Target, a helix-turn-helix protein: MFKNQADGRKNLVGIKIHEVRKARGISQRQVADDLNEMGLIIDKNAVQRMESGQRFITDIELITIAKYLDIPLNELMASFSK

Starting antibody Fv (chains H: and L:, each numbered sequentially; target residues unprefixed): VH: EVQLVESGGGLVQPGGSLRLSCAASGYTLSYRAMHWVRQAPGKGLEWVGMILSGIDMLRFNPNFKDRFTISADTSKNTAYLQMNSLRAEDTAVYYCATGRPPPKGFAYWGQGTLVTVSS VL: DIQMTQSPSSLSASVGDRVTITCKSSQSINPLSLLLNDLAWYQQKPGKAPKLLIYWASKLQSGVPSRFSGSGSGTDFTLTISSLQPEDFATYYCQQQLYGRVTFGQGTKVEIK

This is the structural model for those sequences.
């Protein structure tokens, strides 16, 4: 049985989420609050686990996160295509 | 808080070039989209383009793609609009604008800088 | 690209009137049926930069009077001023911002009559 993981992570985009959040001076709590306002119901711990790769990210979540970051999904994911 | 200040506008002859600057303070430019918007006298708002320098993302209104370029210098927290082969119809006030995540429209605008293209 | 068409192009109204401005997009700006419409409304007075009034079609920007409201989804959007005030005589623009690509409506000038 294969785990659904890459390099020990359950998601790749969490790396970019962390980078952008830190550069914008936004807490994980604020990301969670903003996503809730957009209709994605998650808490601070879910954001932390997304960033650390300990949680899967669904396609609906990913589309919402791309809107949140104001980045087209294909460009958000391109940072991992090398 | 966030402030945007445009500069570099002025009188230029047709066929000339001009570089506008948008100096930002109160945030880090590399992870926010910086938009250029222009407004000809008596006319509406027209989006020129945007840069999100942290991922090297550029988007342009097709009407400007061959004559205008957008760049940023993150060490100076400044975005630039390079305008070449200027025409009379490029006469406008040029604004820079941005917002905070999540994208909620443009909450922050500069004061604008006037570009006049005339013989 | 997505075109935004406002109507009317101009209108004359008196203080106290209810004013309605519409904005239509050439295609849906909520293409995945998510609840979030990337549609904003701006007010602009002569010689000034635009001021954000409404975002996500219906959310009131901080510091904007409650007489302003927005509604609509998909392709059809409306800005309403419930009781026009002297400071509301201005030009109004709608704007879409789907994935960092921006289009403004052509504007609606609201004049005193």
């Amino acid at each position: 049985m294969f785990k659904n993981q890459a390099d020990g992570r359950k998601n790749l985009v969490g790396i970019k989420i962390h980078e952008v959040r830190k550069a914008r001076g936004i807490s994980q709590r604020q990301v969670a609050d903003d996503l809730n306002e957009m209709g994605l119901i998650i808490d601070k711990n879910a954001v932390q686990r997304m960033e650390s790769g300990q949680r899967f990210i669904t396609d609906i979540e990913l589309i919402t996160i791309a809107k949140y970051l104001d980045i087209p999904l294909n460009e958000l994911m391109a940072s991992f295509s090398k | 808080e966030v402030q945007l200040v445009e500069s570099g506008g002025g009188l230029v002859q047709p066929g000339g070039s001009l570089r506008l600057s948008c100096a930002a303070s109160g945030y880090t430019l590399s992870y926010r989209a910086m938009h250029w918007v222009r407004q000809a006298p008596g006319k509406g708002l027209e989006w020129v383009g945007m840069i999100l320098s942290g991922i090297d993302m550029l988007r342009f209104n097709p009407n400007f793609k061959d004559r205008f370029t957008i760049s940023a210098d993150t060490s100076k927290n400044t975005a630039y609009l390079q305008m070449n082969s200027l025409r009379a119809e490029d006469t406008a006030v040029y604004y820079c604008a941005t917002g905070r995540p999540p994208p909620k429209g443009f909450a922050y605008w500069g004061q604008g800088t006037l570009v006049t293209v005339s013989s | 690209d997505i075109q935004m068409t406002q109507s009317p192009s101009s209108l004359s109204a008196s203080v106290g009137d209810r004013v309605t401005i519409t904005c239509k997009s050439s295609q849906s700006i909520n293409p995945l049926s998510l609840l979030l419409n990337d549609l904003a409304w701006y007010q602009q007075k002569p010689g000034k930069a635009p001021k954000l009034l409404i975002y996500w079609a219906s959310k009131l920007q901080s510091g904007v009077p409650s007489r302003f409201s927005g509604s609509g989804s998909g392709t059809d959007f409306t800005l309403t001023i419930s009781s026009l005030q002297p400071e509301d005589f201005a030009t109004y623009y709608c704007q879409q911002q789907l994935y960092g690509r921006v289009t403004f409506g052509q504007g609606t000038k609201v004049e005193i009559k």

All structures and effects on binding were computed, not measured.

## Trial 1

H:p.Pro101Tyr and H:p.Pro102His replaced CDR-H3 prolines that lay against Arg24 and Tyr68, and against Asp34, Met38 and Tyr68, respectively. The pair was predicted to impair binding. No reliable complex emerged; losing adjacent prolines may have loosened the loop.

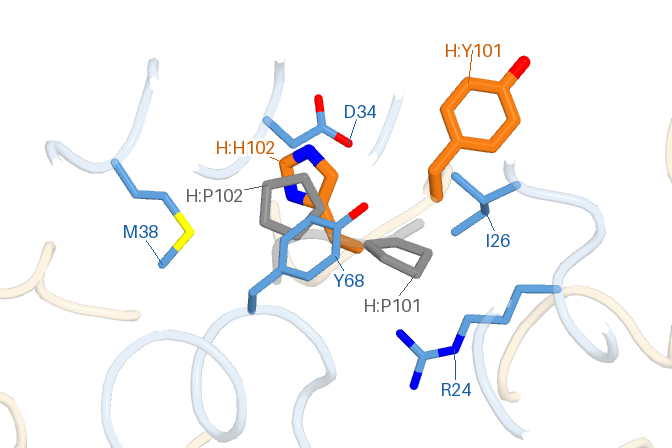
H:p.Pro101Tyr and H:p.Pro102His near Arg24, Asp34, Met38 and Tyr68, with old side chains gray, new ones orange and target residues blue. Here and below, any dashes link polar atoms that lie close in one sampled model; the text follows the consensus of the predictions, so the two can differ.

## Trial 2

H:p.Pro101Tyr was paired with H:p.Lys104Tyr, whose lysine had formed a salt bridge with Glu37. This variant was predicted to bind worse. Its placement was uncertain, but tyrosine could not have replaced the lysine's positive charge.

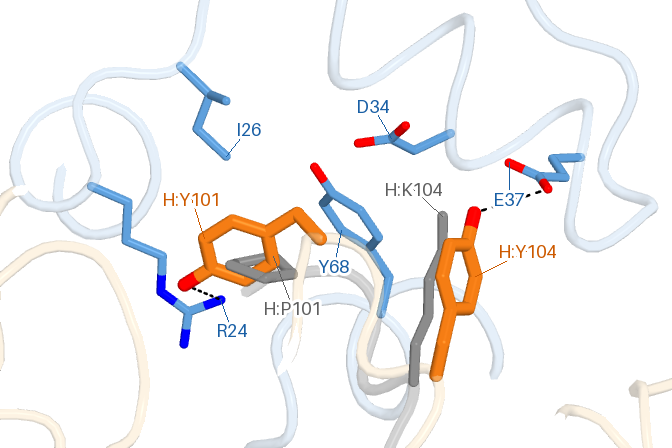
H:p.Pro101Tyr and H:p.Lys104Tyr near Arg24, Glu37 and Tyr68.

## Trial 3

H:p.Arg59Gly removed a CDR-H2 arginine paired with Glu75, and L:p.Tyr55Lys replaced a framework tyrosine that grazed Glu37. Binding was predicted to worsen. Without a dependable model, the cause remained open.

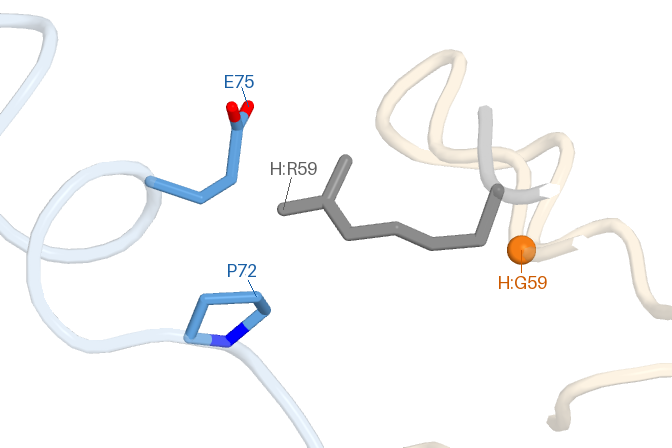
H:p.Arg59Gly near Pro72 and Glu75.

## Trial 4

H:p.Tyr31Asp altered a CDR-H1 residue that contacted Val20 and Ala23 and made a backbone hydrogen bond with Arg24. H:p.Pro102Val replaced the proline against Asp34, Met38 and Tyr68. Together they were predicted to impair binding. The pose was unresolved; valine, though hydrophobic, may have lacked the necessary backbone constraint.

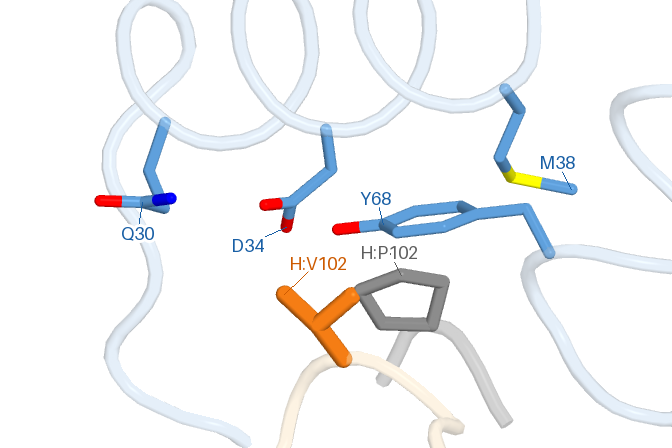
H:p.Pro102Val, overlaid on the earlier pose, near Asp34, Met38 and Tyr68.

## Trial 5

H:p.Tyr31Phe removed the hydroxyl from the ring beside Val20 and Ala23, while H:p.Ala33Glu replaced an alanine in marginal contact with Asp70. The variant was predicted to bind worse. No trustworthy pose resulted, although repulsion between H:Glu33 and Asp70 was plausible.

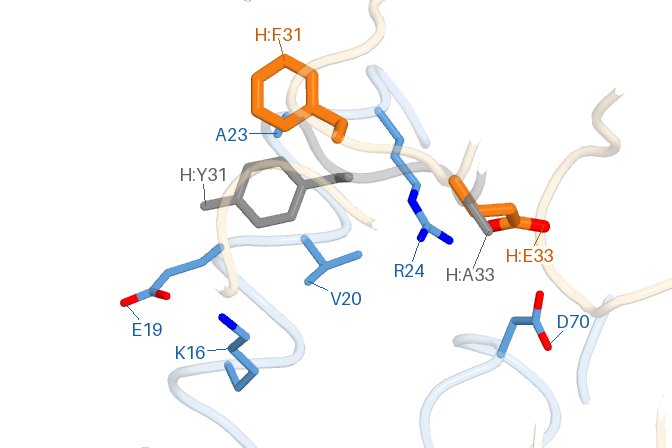
H:p.Tyr31Phe and H:p.Ala33Glu, overlaid on the earlier pose, near Val20, Ala23, Arg24 and Asp70.

## Trial 6

H:p.Met57Tyr changed a CDR-H2 residue resting on Pro72 and Glu75. L:p.Leu36Pro changed a CDR-L1 residue that touched Met38 and hydrogen-bonded to Lys67 through the backbone. The pair was predicted to improve binding greatly and became the incumbent.

H:Tyr57 kept the methionine's partners, and L:Pro36 kept Met38 but lacked the hydrogen bond in this model. L:Leu34 now reached Ile63, and L:Asp38 and L:Gln97 engaged Lys67, whereas the H:Arg59–Glu75 salt bridge and H:Pro101–Tyr68 contact disappeared. Proline may have organized CDR-L1, and tyrosine may have covered Pro72 better; their contributions were not separated.

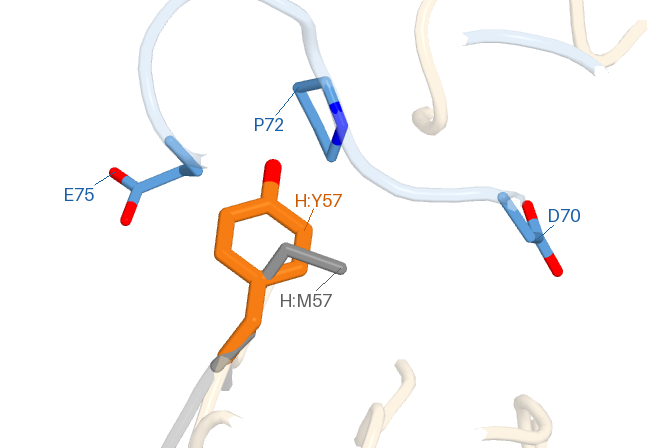
H:p.Met57Tyr near Asp70, Pro72 and Glu75.

## Trial 7

H:p.Leu52Tyr replaced a CDR-H2 leucine against Ile71, and H:p.Pro101Ser replaced the proline against Arg24. Relative to the incumbent, they were predicted to impair binding. H:Ser101 hydrogen-bonded to Arg24, but H:Tyr52 only brushed Val20, Leu69 and Asp70. H:Tyr31 lost hydrogen bonds to Glu19 and Arg24, as did H:Arg32 to Arg24, suggesting that neighboring loops had been displaced.

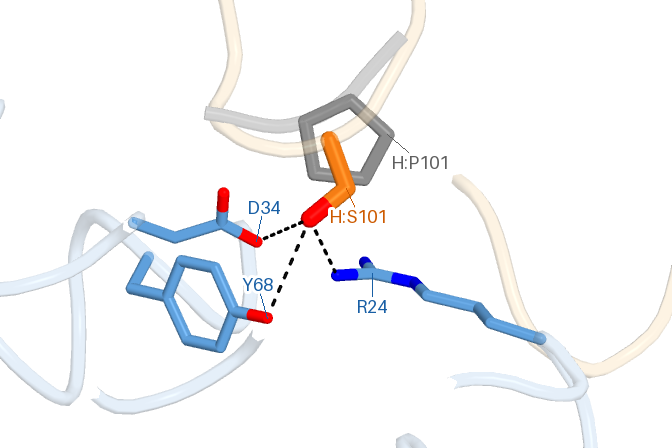
H:p.Pro101Ser near Arg24, Asp34 and Tyr68.

## Trial 8

H:p.Tyr57Glu replaced the ring on Pro72 and Glu75, and L:p.Leu35Phe replaced a CDR-L1 leucine spanning Ile63, Thr64 and Lys67. Predicted binding was essentially unchanged, and the incumbent stayed. H:Glu57 retained Pro72 but sat near the like-charged Glu75, while L:Phe35 kept only Lys67. A new H:Arg59–Asp70 salt bridge may have compensated.

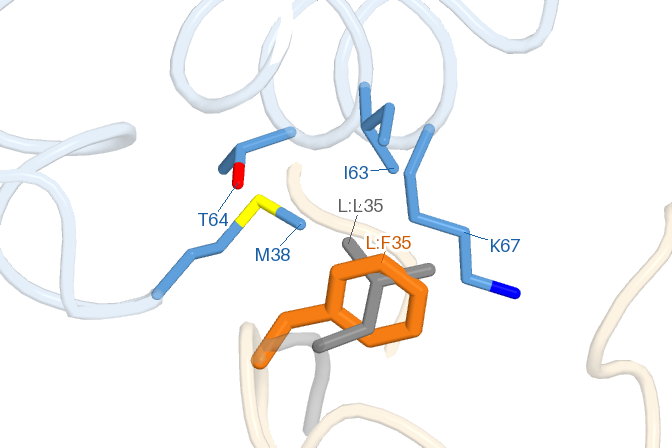
L:p.Leu35Phe near Ile63, Thr64 and Lys67.

## Trial 9

H:p.Pro103Ser replaced a CDR-H3 proline against Lys67, and L:p.Leu98Lys replaced a CDR-L3 residue with a backbone hydrogen bond to the same lysine. The variant was predicted to bind worse. H:Ser103 hydrogen-bonded to Asp70, but L:Lys98 made no stable contact, and the contacts gained by L:Leu34, L:Asp38 and L:Gln97 in trial 6 vanished. Added positive charge near Lys67 or a looser CDR-H3 could have been responsible.

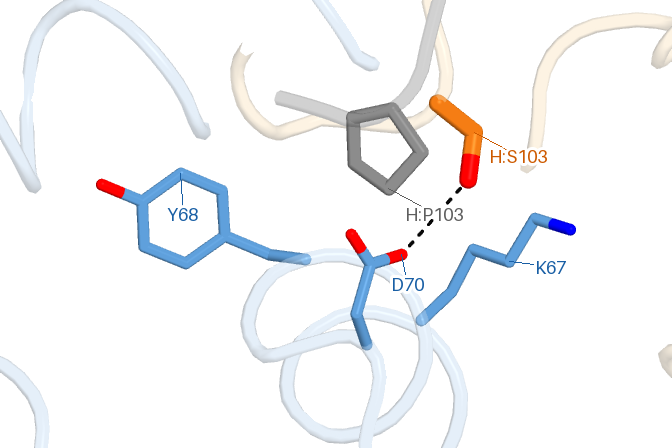
H:p.Pro103Ser near Lys67, Tyr68 and Asp70.

## Trial 10

H:p.Tyr31Asn replaced the tyrosine contacting Glu19, Val20, Ala23 and Arg24; H:p.Pro101Leu, the proline on Arg24; and L:p.Asp38Thr, a CDR-L1 aspartate salt-bridged to Lys67. The combination was predicted to improve binding and was carried forward.

H:Asn31 kept the backbone hydrogen bond to Arg24 and leaned against that residue, while L:Thr38 touched Lys67 without a charge pair. H:Leu101 reached Arg24, Tyr68 and Leu69. H:Leu52 gained Arg24, H:Ile55 gained Val20 and H:Pro103 gained Tyr68, as H:Arg32 withdrew from the like-charged Arg24. Better nonpolar packing probably outweighed the lost polar bonds, although no substitution was tested alone.

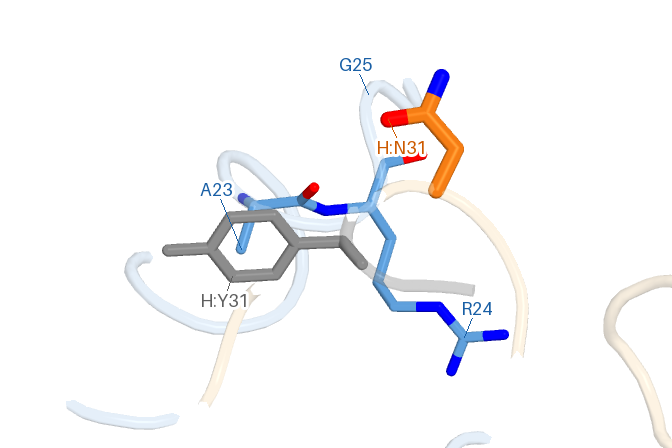
H:p.Tyr31Asn near Ala23, Arg24 and Gly25, with the old binder overlaid on the new pose.

## Trial 11

H:p.Pro102Met replaced the proline on Asp34, Met38 and Tyr68. L:p.Tyr99Arg replaced a CDR-L3 tyrosine covering Ala66, Asp70, Ile71 and Pro72. These substitutions were predicted to impair binding severely. No credible pose was obtained; exchanging well-seated rings for flexible chains may have disrupted both patches.

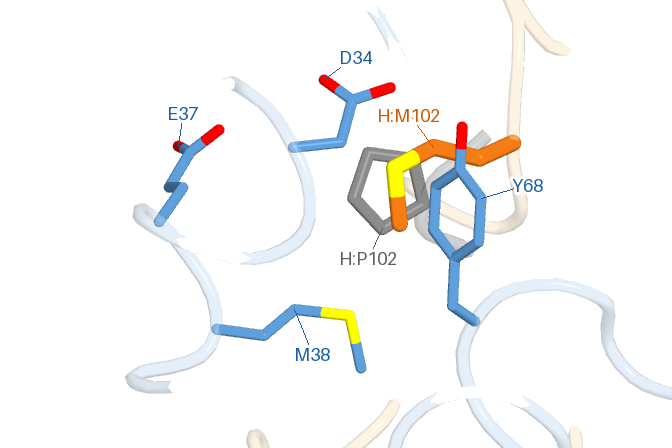
H:p.Pro102Met near Asp34, Met38 and Tyr68.

## Trial 12

H:p.Ser30Gly removed a CDR-H1 side chain that skimmed Ala23 and Arg24, and H:p.Asn31Gln lengthened the amide against Arg24. Predicted to bind better, this variant became the incumbent. H:Gly30 remained peripheral, while H:Gln31 preserved the backbone hydrogen bond and extended to Gly25. Longer reach, perhaps aided by glycine's flexibility, may have improved the fit at this helix end.

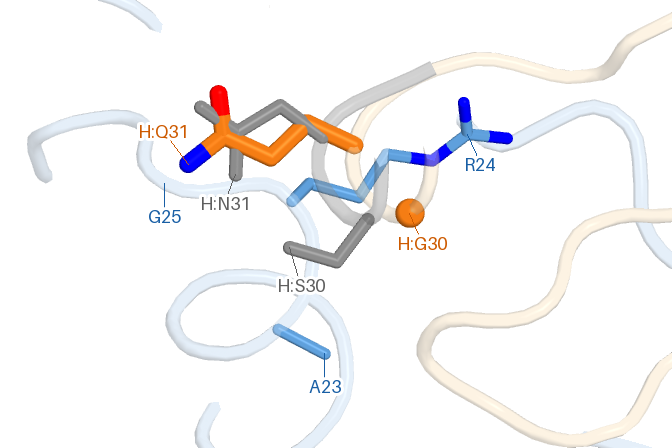
H:p.Ser30Gly and H:p.Asn31Gln near Ala23, Arg24 and Gly25.

## Trial 13

H:p.Arg32Lys changed a residue scarcely touching Arg24, and H:p.Tyr57His changed the ring over Ile71, Pro72 and Glu75. L:p.Gly100Leu replaced a CDR-L3 glycine with backbone hydrogen bonds to Asp70. The set was predicted to impair binding.

H:Lys32 stayed marginal, H:His57 kept only Ile71, and H:Ile55 lost Ile71. L:Leu100 lay against Asp70 but lost the bond between the backbones. Reduced coverage of Pro72 and a distorted CDR-L3 were both possible causes.

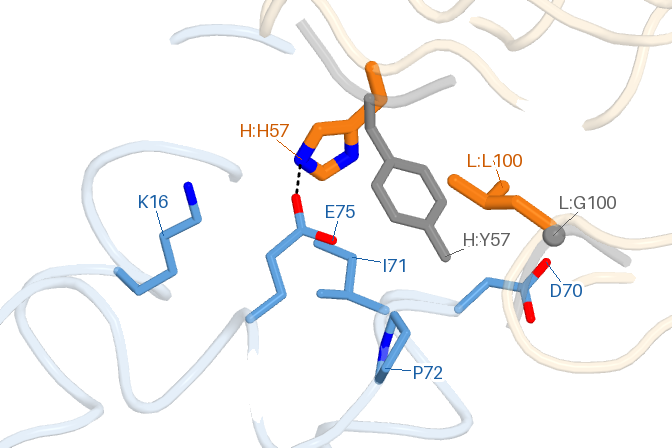
H:p.Tyr57His and L:p.Gly100Leu near Asp70, Ile71, Pro72 and Glu75.

## Trial 14

H:p.Gln31Phe replaced the glutamine on Arg24 and Gly25, and L:p.Gln97Arg replaced a CDR-L3 glutamine hydrogen-bonded to Asp70. The variant was predicted to bind worse. H:Phe31 added Ala23 and L:Arg97 formed a salt bridge with Asp70, but H:Leu101 lost Leu69, and L:Pro31 lost Ile63 and Lys67. The larger side chains may have gained local contacts at the expense of overall fit.

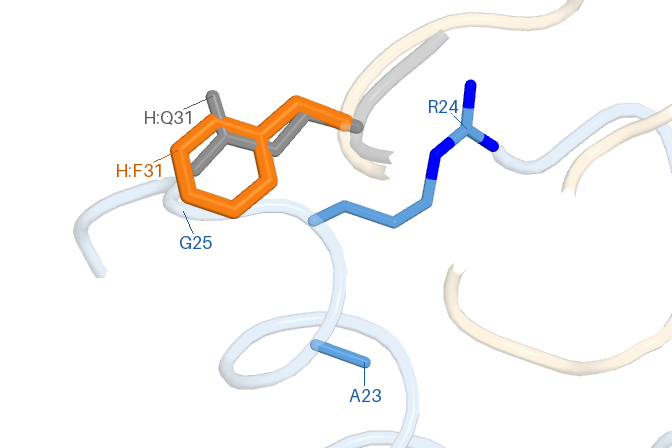
H:p.Gln31Phe near Ala23, Arg24 and Gly25.

## Trial 15

L:p.Leu32Glu replaced a CDR-L1 leucine on Ile63, and L:p.Leu35Phe replaced another on Thr64 and Lys67. No appreciable change in binding was predicted, so neither was retained. L:Glu32 still touched Ile63, and L:Phe35 moved to Met38. L:Leu34 gained Ile60, Ile63 and Lys67, apparently offsetting contacts lost by L:Pro31 and H:Tyr57.

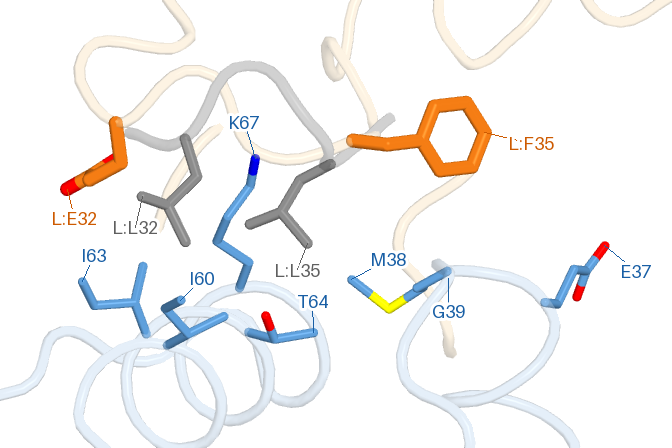
L:p.Leu32Glu and L:p.Leu35Phe near Met38, Ile63, Thr64 and Lys67.

## Final design and target preferences

The trial 12 variant was best overall, with a confidently modelled interface and far better predicted binding than the starting Fv.

Final sequence: VH: EVQLVESGGGLVQPGGSLRLSCAASGYTLGQRAMHWVRQAPGKGLEWVGMILSGIDYLRFNPNFKDRFTISADTSKNTAYLQMNSLRAEDTAVYYCATGRLPPKGFAYWGQGTLVTVSS VL: DIQMTQSPSSLSASVGDRVTITCKSSQSINPLSLLPNTLAWYQQKPGKAPKLLIYWASKLQSGVPSRFSGSGSGTDFTLTISSLQPEDFATYYCQQQLYGRVTFGQGTKVEIK

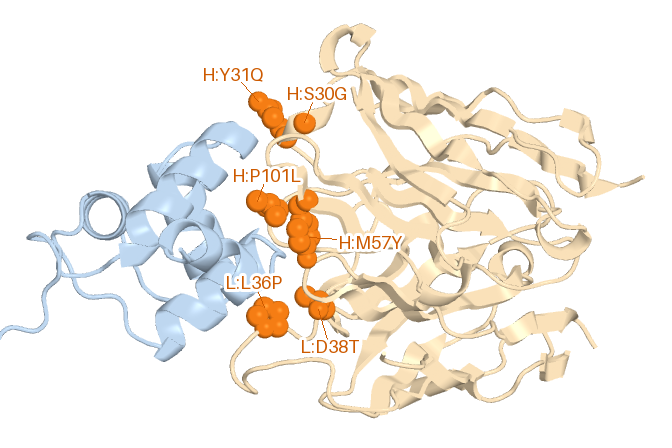
The final complex, with the target pale blue, the binder pale orange and side chains differing from the start as orange spheres.

The predictions favored nonpolar packing around Met38, Tyr68 and Leu69, supplied by H:Leu101, H:Pro102, H:Pro103, L:Pro36 and L:Trp56, with H:Lys104 pairing with Glu37. Ile71 and Pro72 were covered by H:Tyr57 and L:Tyr99, while Arg24 and Gly25 suited a neutral amide at H:31. Asp70 took hydrogen bonds from L:Gln97 and the CDR-L3 backbone, including L:Gly100. Lys67 was held by CDR-L1 packing and hydrogen bonds without requiring a salt bridge, and L:Leu32 and L:Leu35 appeared replaceable.

The predictions disfavored variants that replaced H:Pro102 or H:Pro103, put tyrosine or serine at H:101, or added positive charge or bulk to CDR-L3. Because every trial combined substitutions, these preferences remained inferences about individual positions.